Side chain replacements in a minibinder against a CheX-like protein

The target is a chemotaxis phosphatase CheX-like domain-containing protein from Selenomonadaceae.

Target sequence: MKILIVDDARIAVSQRLEADGSPLVVGLAACEDAFFTLAGGYSGVSLDGMEELAVDAVSELFNVINGRFSSEMRARRHAVSIVDPPRHRYGAALPADAPISRPIASPFGTMRIAAAREEFLPA

Starting binder, the first parent: DEDIEIVLDAIREAFESDDPDEEIEKLAEALAQSRVSKSISLAVLLFYAFFIIIAQYIGEELDEEDLEEIGREVYEEYR

Backbone model:
């Protein structure tokens, strides 16, 4: 049996989209090191130890990613749009068995990208 | 810019690899060789990975040229 390494992810973010009239929820989970690296790069300053600012930065990056994704899909005749701002949770993991769930290993730590037709982060 | 091309090539190879552990090692080595900052490299990786993975879910396949152009735009915006 494989224990999901991504289950140790410390921070998860999700965003609700709509694609071709159907719900689409997308998510990113990362260990703290990867998360702060992302946040620092987007904000232009080191945010190590500044969790609230780091979450804000990554949330805005996620919104930019999904905004650009929506534009690219519309160019390909898929009606994709953002429905809600990003949400986040500490200590949450993305489902490994979701319709789409892909671990991504990097020199910056393990991450996971997931997608489903319904929200997977707790309320 | 040849530095971002090193990063993009490594990302593409990682997505084409049959062996996840080898993907990690090759990506780490290539990113360490490039002068692109760690933060920018990780952002480029996320845009690339997010687009290819999520597009497949809605039934669209992005070709490598489209993905690499998105990655170059991310690099130019943040460098």
């Amino acid at each position: 049996m494989k224990i999901l390494i991504v289950d140790d992810a410390r921070i998860a973010v999700s965003q609700r989209l709509e694609a071709d009239g159907s719900p689409l929820v997308v998510g990113l989970a990362a260990c703290e090191d990867a998360f702060f690296t992302l946040a620092g790069g987007y904000s232009g300053v080191s945010l190590d130890g500044m969790e609230e600012l780091a979450v804000d930065a990554v949330s805005e990056l996620f919104n930019v990613i999904n905004g650009r994704f929506s534009s690219e899909m519309r160019a390909r005749r898929h009606a994709v749009s953002i429905v809600d701002p990003p949400r986040h949770r500490y200590g949450a993991a993305l489902p490994a068995d979701a319709p789409i769930s892909r671990p991504i290993a990097s020199p910056f730590g393990t991450m996971r990208i997931a997608a489903a037709r319904e929200e997977f982060l707790p309320a | 810019d040849e530095d971002i091309e090193i990063v993009l090539d490594a990302i593409r190879e990682a997505f084409e690899s049959d062996d996840p552990d080898e993907e990690i090692e090759k990506l780490a080595e290539a990113l360490a060789q490039s002068r692109v900052s760690k933060s920018i490299s990780l952002a480029v990786l996320l845009f690339y990975a997010f687009f290819i993975i999520i597009a497949q879910y809605i039934g669209e396949e992005l070709d490598e040229e489209d993905l690499e152009e998105i990655g170059r735009e991310v690099y130019e915006e943040y460098r």

Every verdict on binding here comes from a prediction, and the structures too are computed rather than measured.

The first mutant changes binder leucine 45 to histidine, and it is predicted to bind better. In helix 3, Leu45 only grazes the target's Ile104, Ser106 and Met111, whereas His45 rests against Ile104. Binder Ile24 also shifts onto that residue, and binder Asp21 gains a salt bridge to target Arg102, though some contacts with target Pro107 and Phe108 go. The benefit may come from this wider adjustment as much as from the ring itself. This mutant becomes the parent.

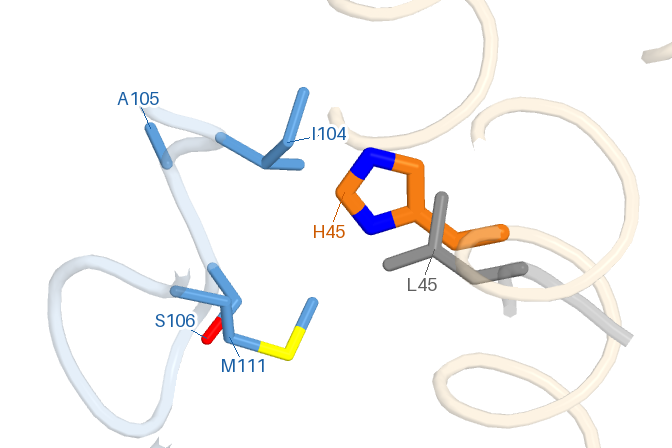
Leucine 45 to histidine, with the old side chain in gray, the new one in orange, and target Ile104, Ala105, Ser106 and Met111 in blue. Dashes in these pictures mark polar contacts in a single prediction; the discussion ignores those that don't recur across predictions.

The glutamate 61 to glutamine mutant looks, in the prediction, like neither a better nor a worse binder than the parent. This loop residue brushes target Arg76 as glutamate and has no lasting contact as glutamine, so its charge seems to contribute little. The parent stays.

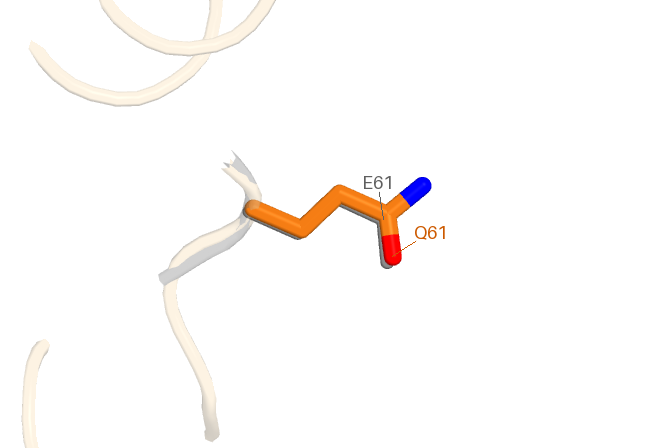
Glutamate 61 to glutamine, with no target residue near enough to draw.

When you change isoleucine 58 to valine in helix 3, predicted affinity holds. The shorter side chain loses target Met73 but still meets Phe69 and His78, which suggests that a smaller hydrophobic group can do the job. The parent keeps Ile58.

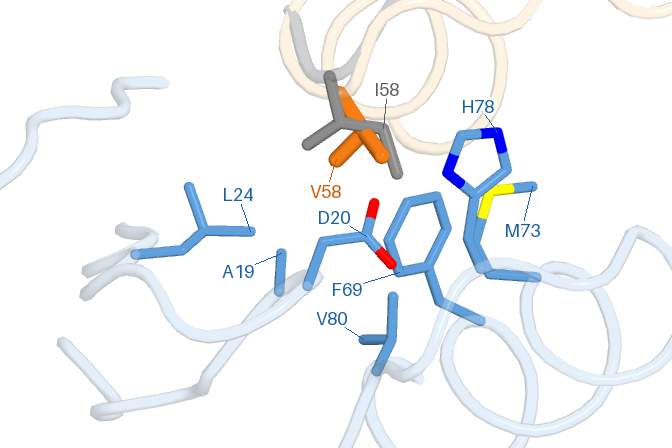
Isoleucine 58 to valine, among target residues including Leu24, Phe69, Met73 and His78.

Modeled next is tyrosine 78 to phenylalanine in helix 4, which appears to leave binding about the same. Removing the hydroxyl costs a hydrogen bond to the backbone of target Leu38, but the ring stays against the target's Gly41 and Tyr42 and reaches Leu61. That bond looks dispensable, or is offset by the new packing. The parent is unchanged.

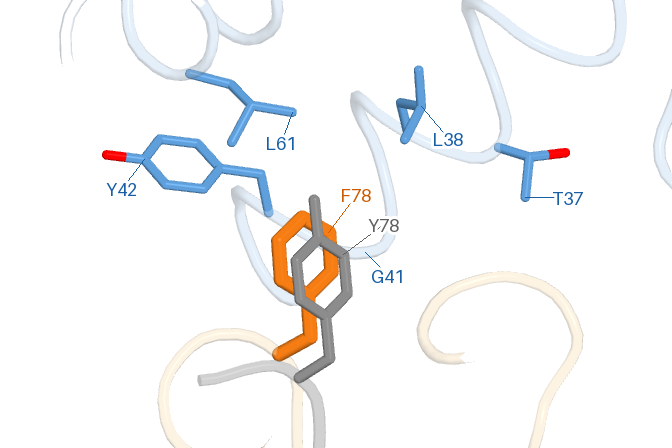
Tyrosine 78 to phenylalanine, beside target Leu38, Gly41, Tyr42 and Leu61.

For phenylalanine 47 to tyrosine together with phenylalanine 50 to aspartate, the computed verdict against the parent is far worse. Both sit in helix 3. Either ring at position 47 lies against target Ile65. Binder Phe50 nestles among the target's Val26, Phe62, Ile65 and Ile113, and aspartate keeps only the isoleucines. Burying a charge in this oily patch is the likely problem, although the pair does not separate the replacements. Neither is kept.

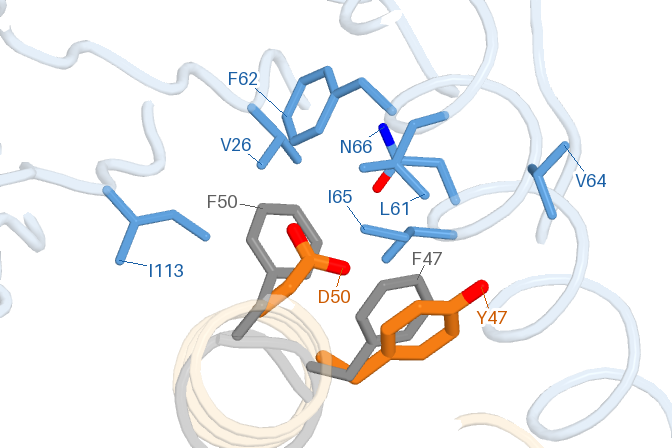
Phenylalanine 47 to tyrosine and phenylalanine 50 to aspartate, with target Val26, Phe62, Ile65 and Ile113.

By the model's reckoning, changing phenylalanine 51 to tyrosine makes a weaker binder than the parent. This helix 3 ring still lies against target Arg68 and Phe69 and adds hydrogen bonds to the backbone of target Ile65 and Phe69. Elsewhere, binder Asp21 loses its salt bridge. Perhaps the new bonds fail to repay the cost of taking a hydroxyl out of water. The parent retains Phe51.

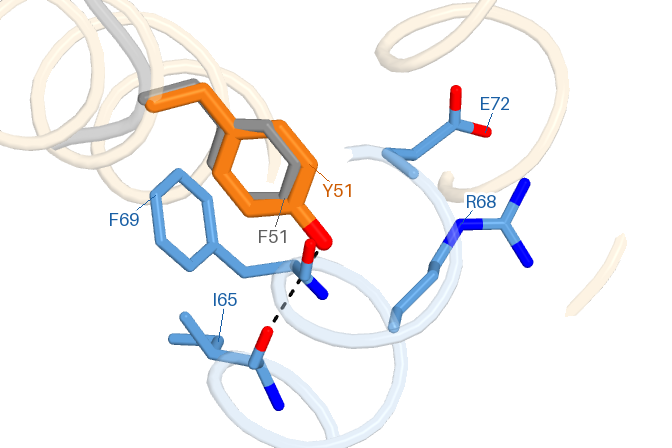
Phenylalanine 51 to tyrosine, beside target Ile65, Arg68, Phe69 and Glu72.

Here is the story for phenylalanine 50 to glutamate plus phenylalanine 51 to proline: the mutant is predicted to bind worse. Binder Glu50 keeps target Phe62 and Ile113 but loses Val26 and Ile65, and binder Pro51 hardly reaches the target. A charge suits this nonpolar site poorly, and proline tends to disrupt helices, so either could be responsible. Both are dropped.

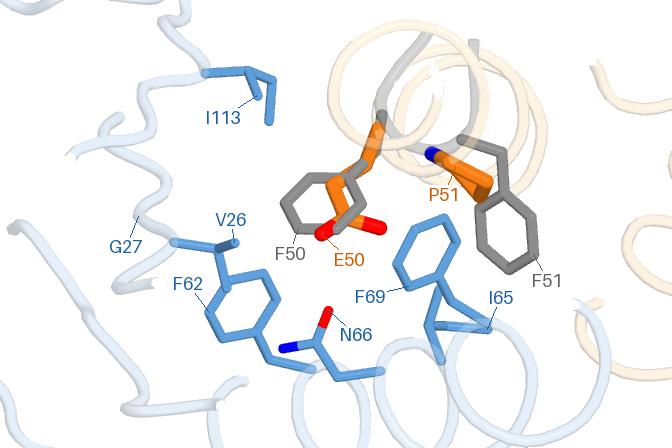
Phenylalanine 50 to glutamate and phenylalanine 51 to proline, with target Val26, Phe62, Ile65, Phe69 and Ile113.

The mutant combining alanine 55 to leucine and leucine 62 to glutamine looks like a far worse binder in the model. Position 55, in helix 3, touches target Phe69 and Met73 either way, so leucine may only crowd a snug spot. In the binder's loop, Gln62 gives up the contact with target Arg76, and neighboring Glu60 loses its packing against target Met73 and Arg76. Crowding, a loosened loop or both could explain the drop. The parent stands.

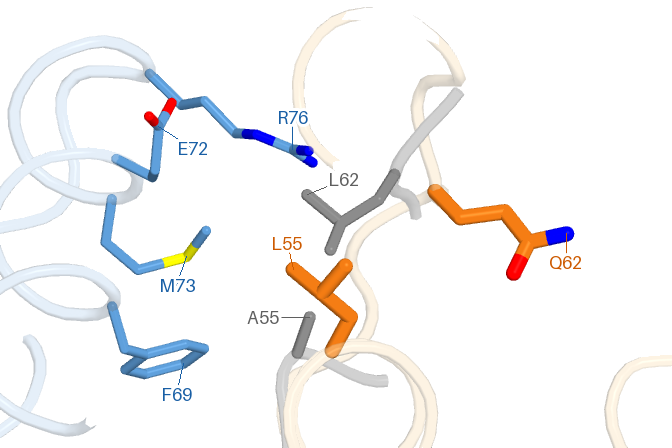
Alanine 55 to leucine and leucine 62 to glutamine, with target Phe69, Glu72, Met73 and Arg76.

When you put alanine 43 to glutamate and phenylalanine 50 to isoleucine into helix 3, predicted affinity falls sharply. Binder Ala43 skims target Leu38, and glutamate brings a charge near that residue and target Gly41, Tyr42 and Leu61 without settling against them. Binder Ile50 stays hydrophobic but loses target Val26 and Ile113. A misplaced charge and an underfilled pocket are both plausible causes, and neither replacement goes forward.

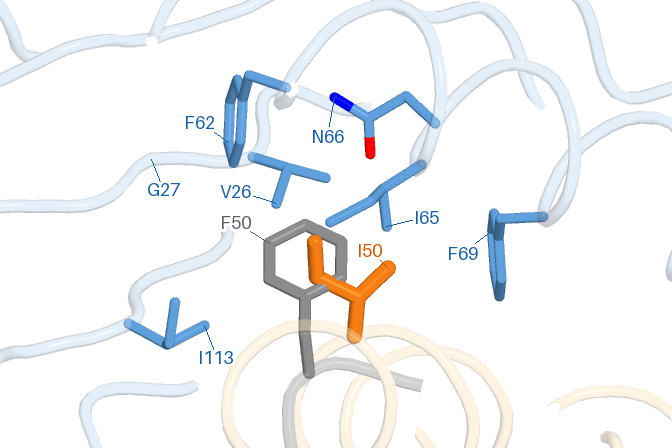
Phenylalanine 50 to isoleucine, with target Val26, Phe62, Ile65, Phe69 and Ile113.

Modeling leucine 62 to phenylalanine appears to leave binding unaffected. From the binder's loop, the ring keeps target Arg76 and adds Glu72 and Met73, but binder Ala55 loses its own contact with that methionine. Gains and losses may cancel, and the parent keeps Leu62.

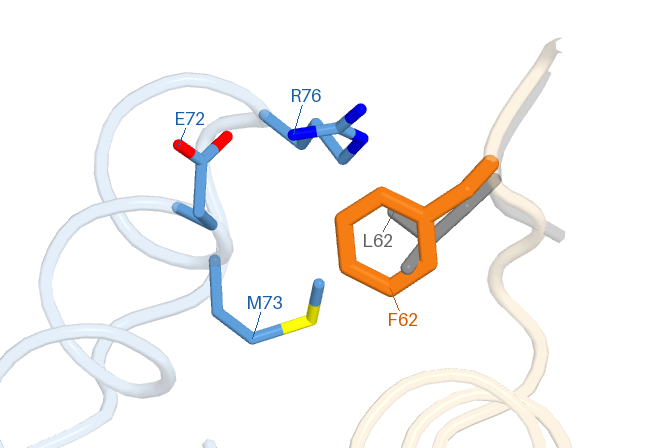
Leucine 62 to phenylalanine, beside target Glu72, Met73 and Arg76.

Set against the parent, glutamate 23 to alanine with histidine 45 to leucine comes out better in predicted binding. Position 23, in helix 2, has no lasting target contact in either form. The restored Leu45 meets target Ile104 and Met111, while binder Ala28, Leu31 and Ala32 gain contacts along the target loop from Ser106 to Phe108.

This mutant differs from the starting binder only by Ala23, yet outranks a design that beat the start. That points to the replacement at 23 more than to any superiority of leucine at 45. The effect would be indirect, perhaps through how helix 2 settles. This is the new parent.

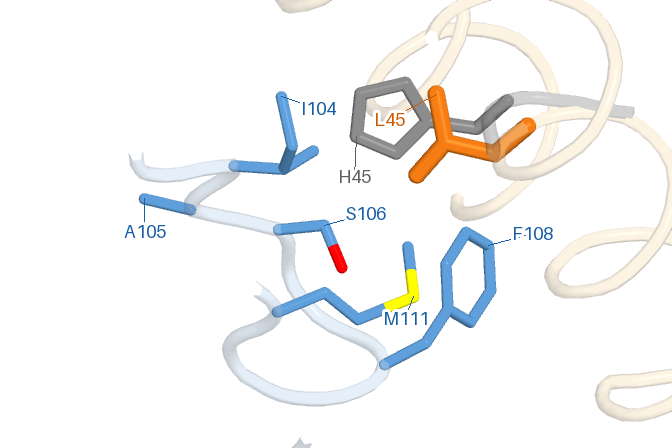
Histidine 45 to leucine, with target Ile104, Ser106, Phe108 and Met111.

As the model has it, tyrosine 57 to phenylalanine plus isoleucine 58 to serine gives a much weaker binder. At the end of helix 3, Phe57 keeps the tyrosine's contacts with target Leu24, Pro99, Ile100, Ala115 and Arg117, and adds Ala116. Binder Ser58 makes only glancing contact, where isoleucine pressed against target Phe69, Met73 and His78. Since valine was tolerated there, losing hydrophobic bulk at 58 is the likelier cause. The pair is set aside.

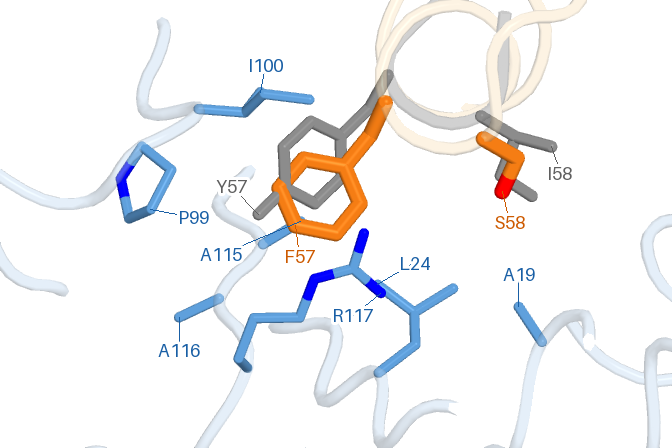
Tyrosine 57 to phenylalanine and isoleucine 58 to serine, with target Leu24, Pro99, Ile100, Ala115 and Arg117.

With alanine 28 to leucine in helix 2, the upshot is worse predicted binding. Leucine keeps target Ser106 and adds Pro107, but binder Leu31 comes away from target Phe108, and binder Phe51 and Ala55 also lose contacts. The bigger side chain may act as a wedge between the proteins. Ala28 stays in the parent.

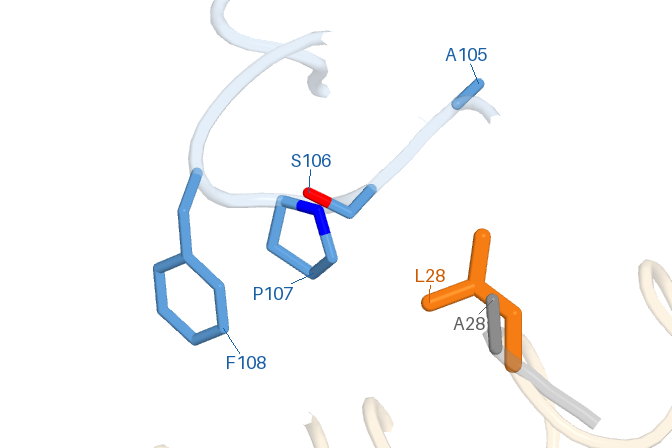
Alanine 28 to leucine, beside target Ala105, Ser106, Pro107 and Phe108.

The mutant with leucine 42 to phenylalanine and phenylalanine 50 to serine looks like a worse binder in the prediction. In helix 3, Phe42 retains the leucine's contacts with target Ala34, Thr37, Leu38, Phe108 and Met111, and adds Gly109. Binder Ser50 scarcely reaches the pocket that the ring filled. That vacancy is the likelier cause, though Phe42 is never tested alone. The parent carries on unchanged.

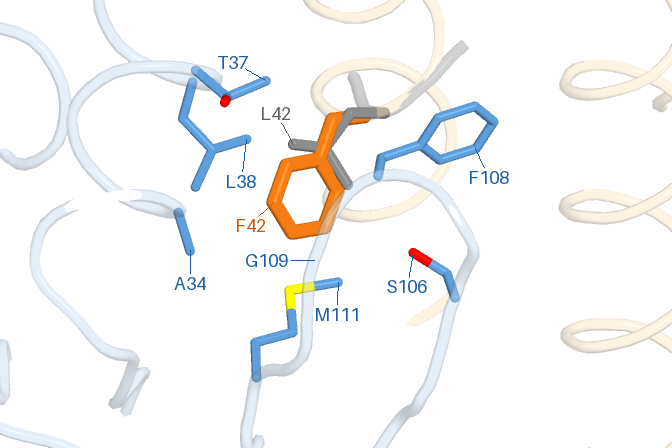
Leucine 42 to phenylalanine, with target Ala34, Thr37, Leu38, Phe108 and Met111.

When you change alanine 43 to isoleucine, predicted affinity rises. Where alanine only skimmed target Leu38, isoleucine extends from helix 3 to target Gly41 and Leu61. Glycine has no side chain and probably leaves a hollow that a branched hydrophobic group can fill, something the earlier glutamate did not appear to do. This mutant becomes the parent.

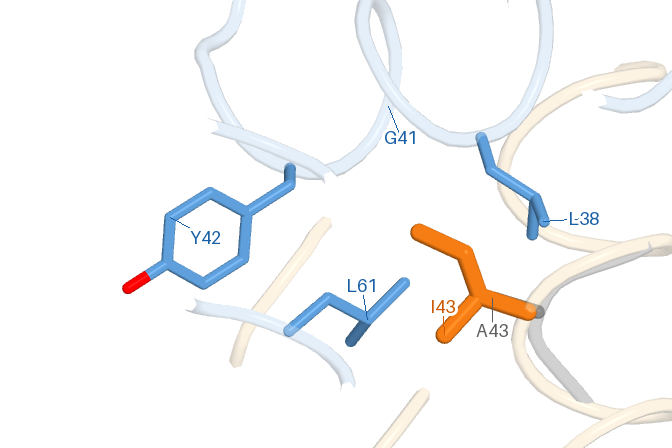
Alanine 43 to isoleucine, beside target Leu38, Gly41, Tyr42 and Leu61.

Modeled together, lysine 38 to arginine and tyrosine 57 to phenylalanine appear to leave binding much as it was. In helix 3, Arg38 keeps target Thr37 and Phe108 and adds a hydrogen bond to the latter's backbone, while binder Phe57 preserves the tyrosine's packing. Unless opposing effects cancel, the hydroxyl at 57 matters little, which supports blaming Ser58 for the earlier large loss. Neither replacement is adopted.

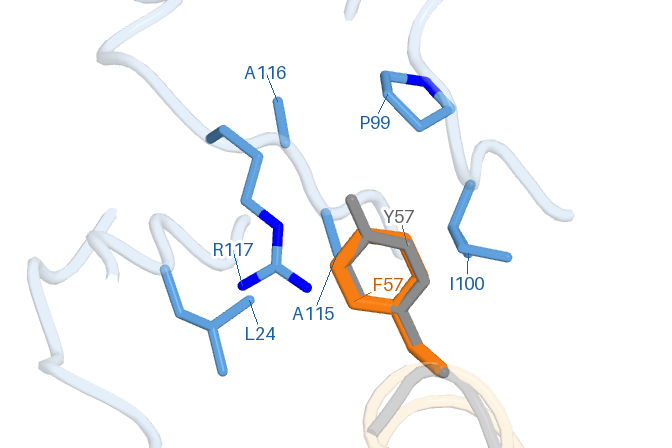
Tyrosine 57 to phenylalanine, with target Leu24, Pro99, Ile100, Ala115 and Arg117.

The best design overall carries glutamate 23 to alanine and alanine 43 to isoleucine, with position 45 back at leucine. It is predicted to bind far better than the start, and its interface is modeled with confidence.

Its sequence: DEDIEIVLDAIREAFESDDPDEAIEKLAEALAQSRVSKSISLIVLLFYAFFIIIAQYIGEELDEEDLEEIGREVYEEYR

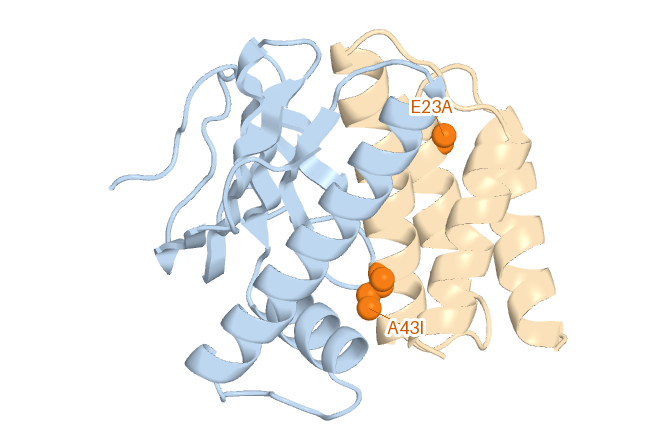
The whole final complex, with the target in pale blue, the binder in pale orange, and the side chains that differ from the start as orange spheres.

The predictions favor a binder with a long hydrophobic face on helix 3. Its Leu42 and Leu46 cover target Leu38 and Met111, and its Ile43 fills the space by target Gly41 and Leu61. Position 50 seems to need a large nonpolar ring among target Val26, Phe62, Ile65, Phe69 and Ile113: every mutant lacking it fares worse, though each carries a second replacement. Phenylalanine is preferred to tyrosine at 51, either ring appears to serve at 57 and at 78 in helix 4, and isoleucine or valine suits 58.

Around that face, the predictions favor alanine at 23 and 28 in helix 2, which lies along the target's Ser106 to Phe108 loop. Charges fit where they have partners, with binder Asp21 meeting target Arg102, binder Glu60 and Asp66 meeting target Arg76, and binder Glu73 meeting target Arg68. The modeled results argue against charged or small polar side chains on the hydrophobic face, proline within helix 3, bulk at 28, and leucine at 55 paired with glutamine at 62. An extra contact or hydrogen bond alone is no assurance of better predicted binding.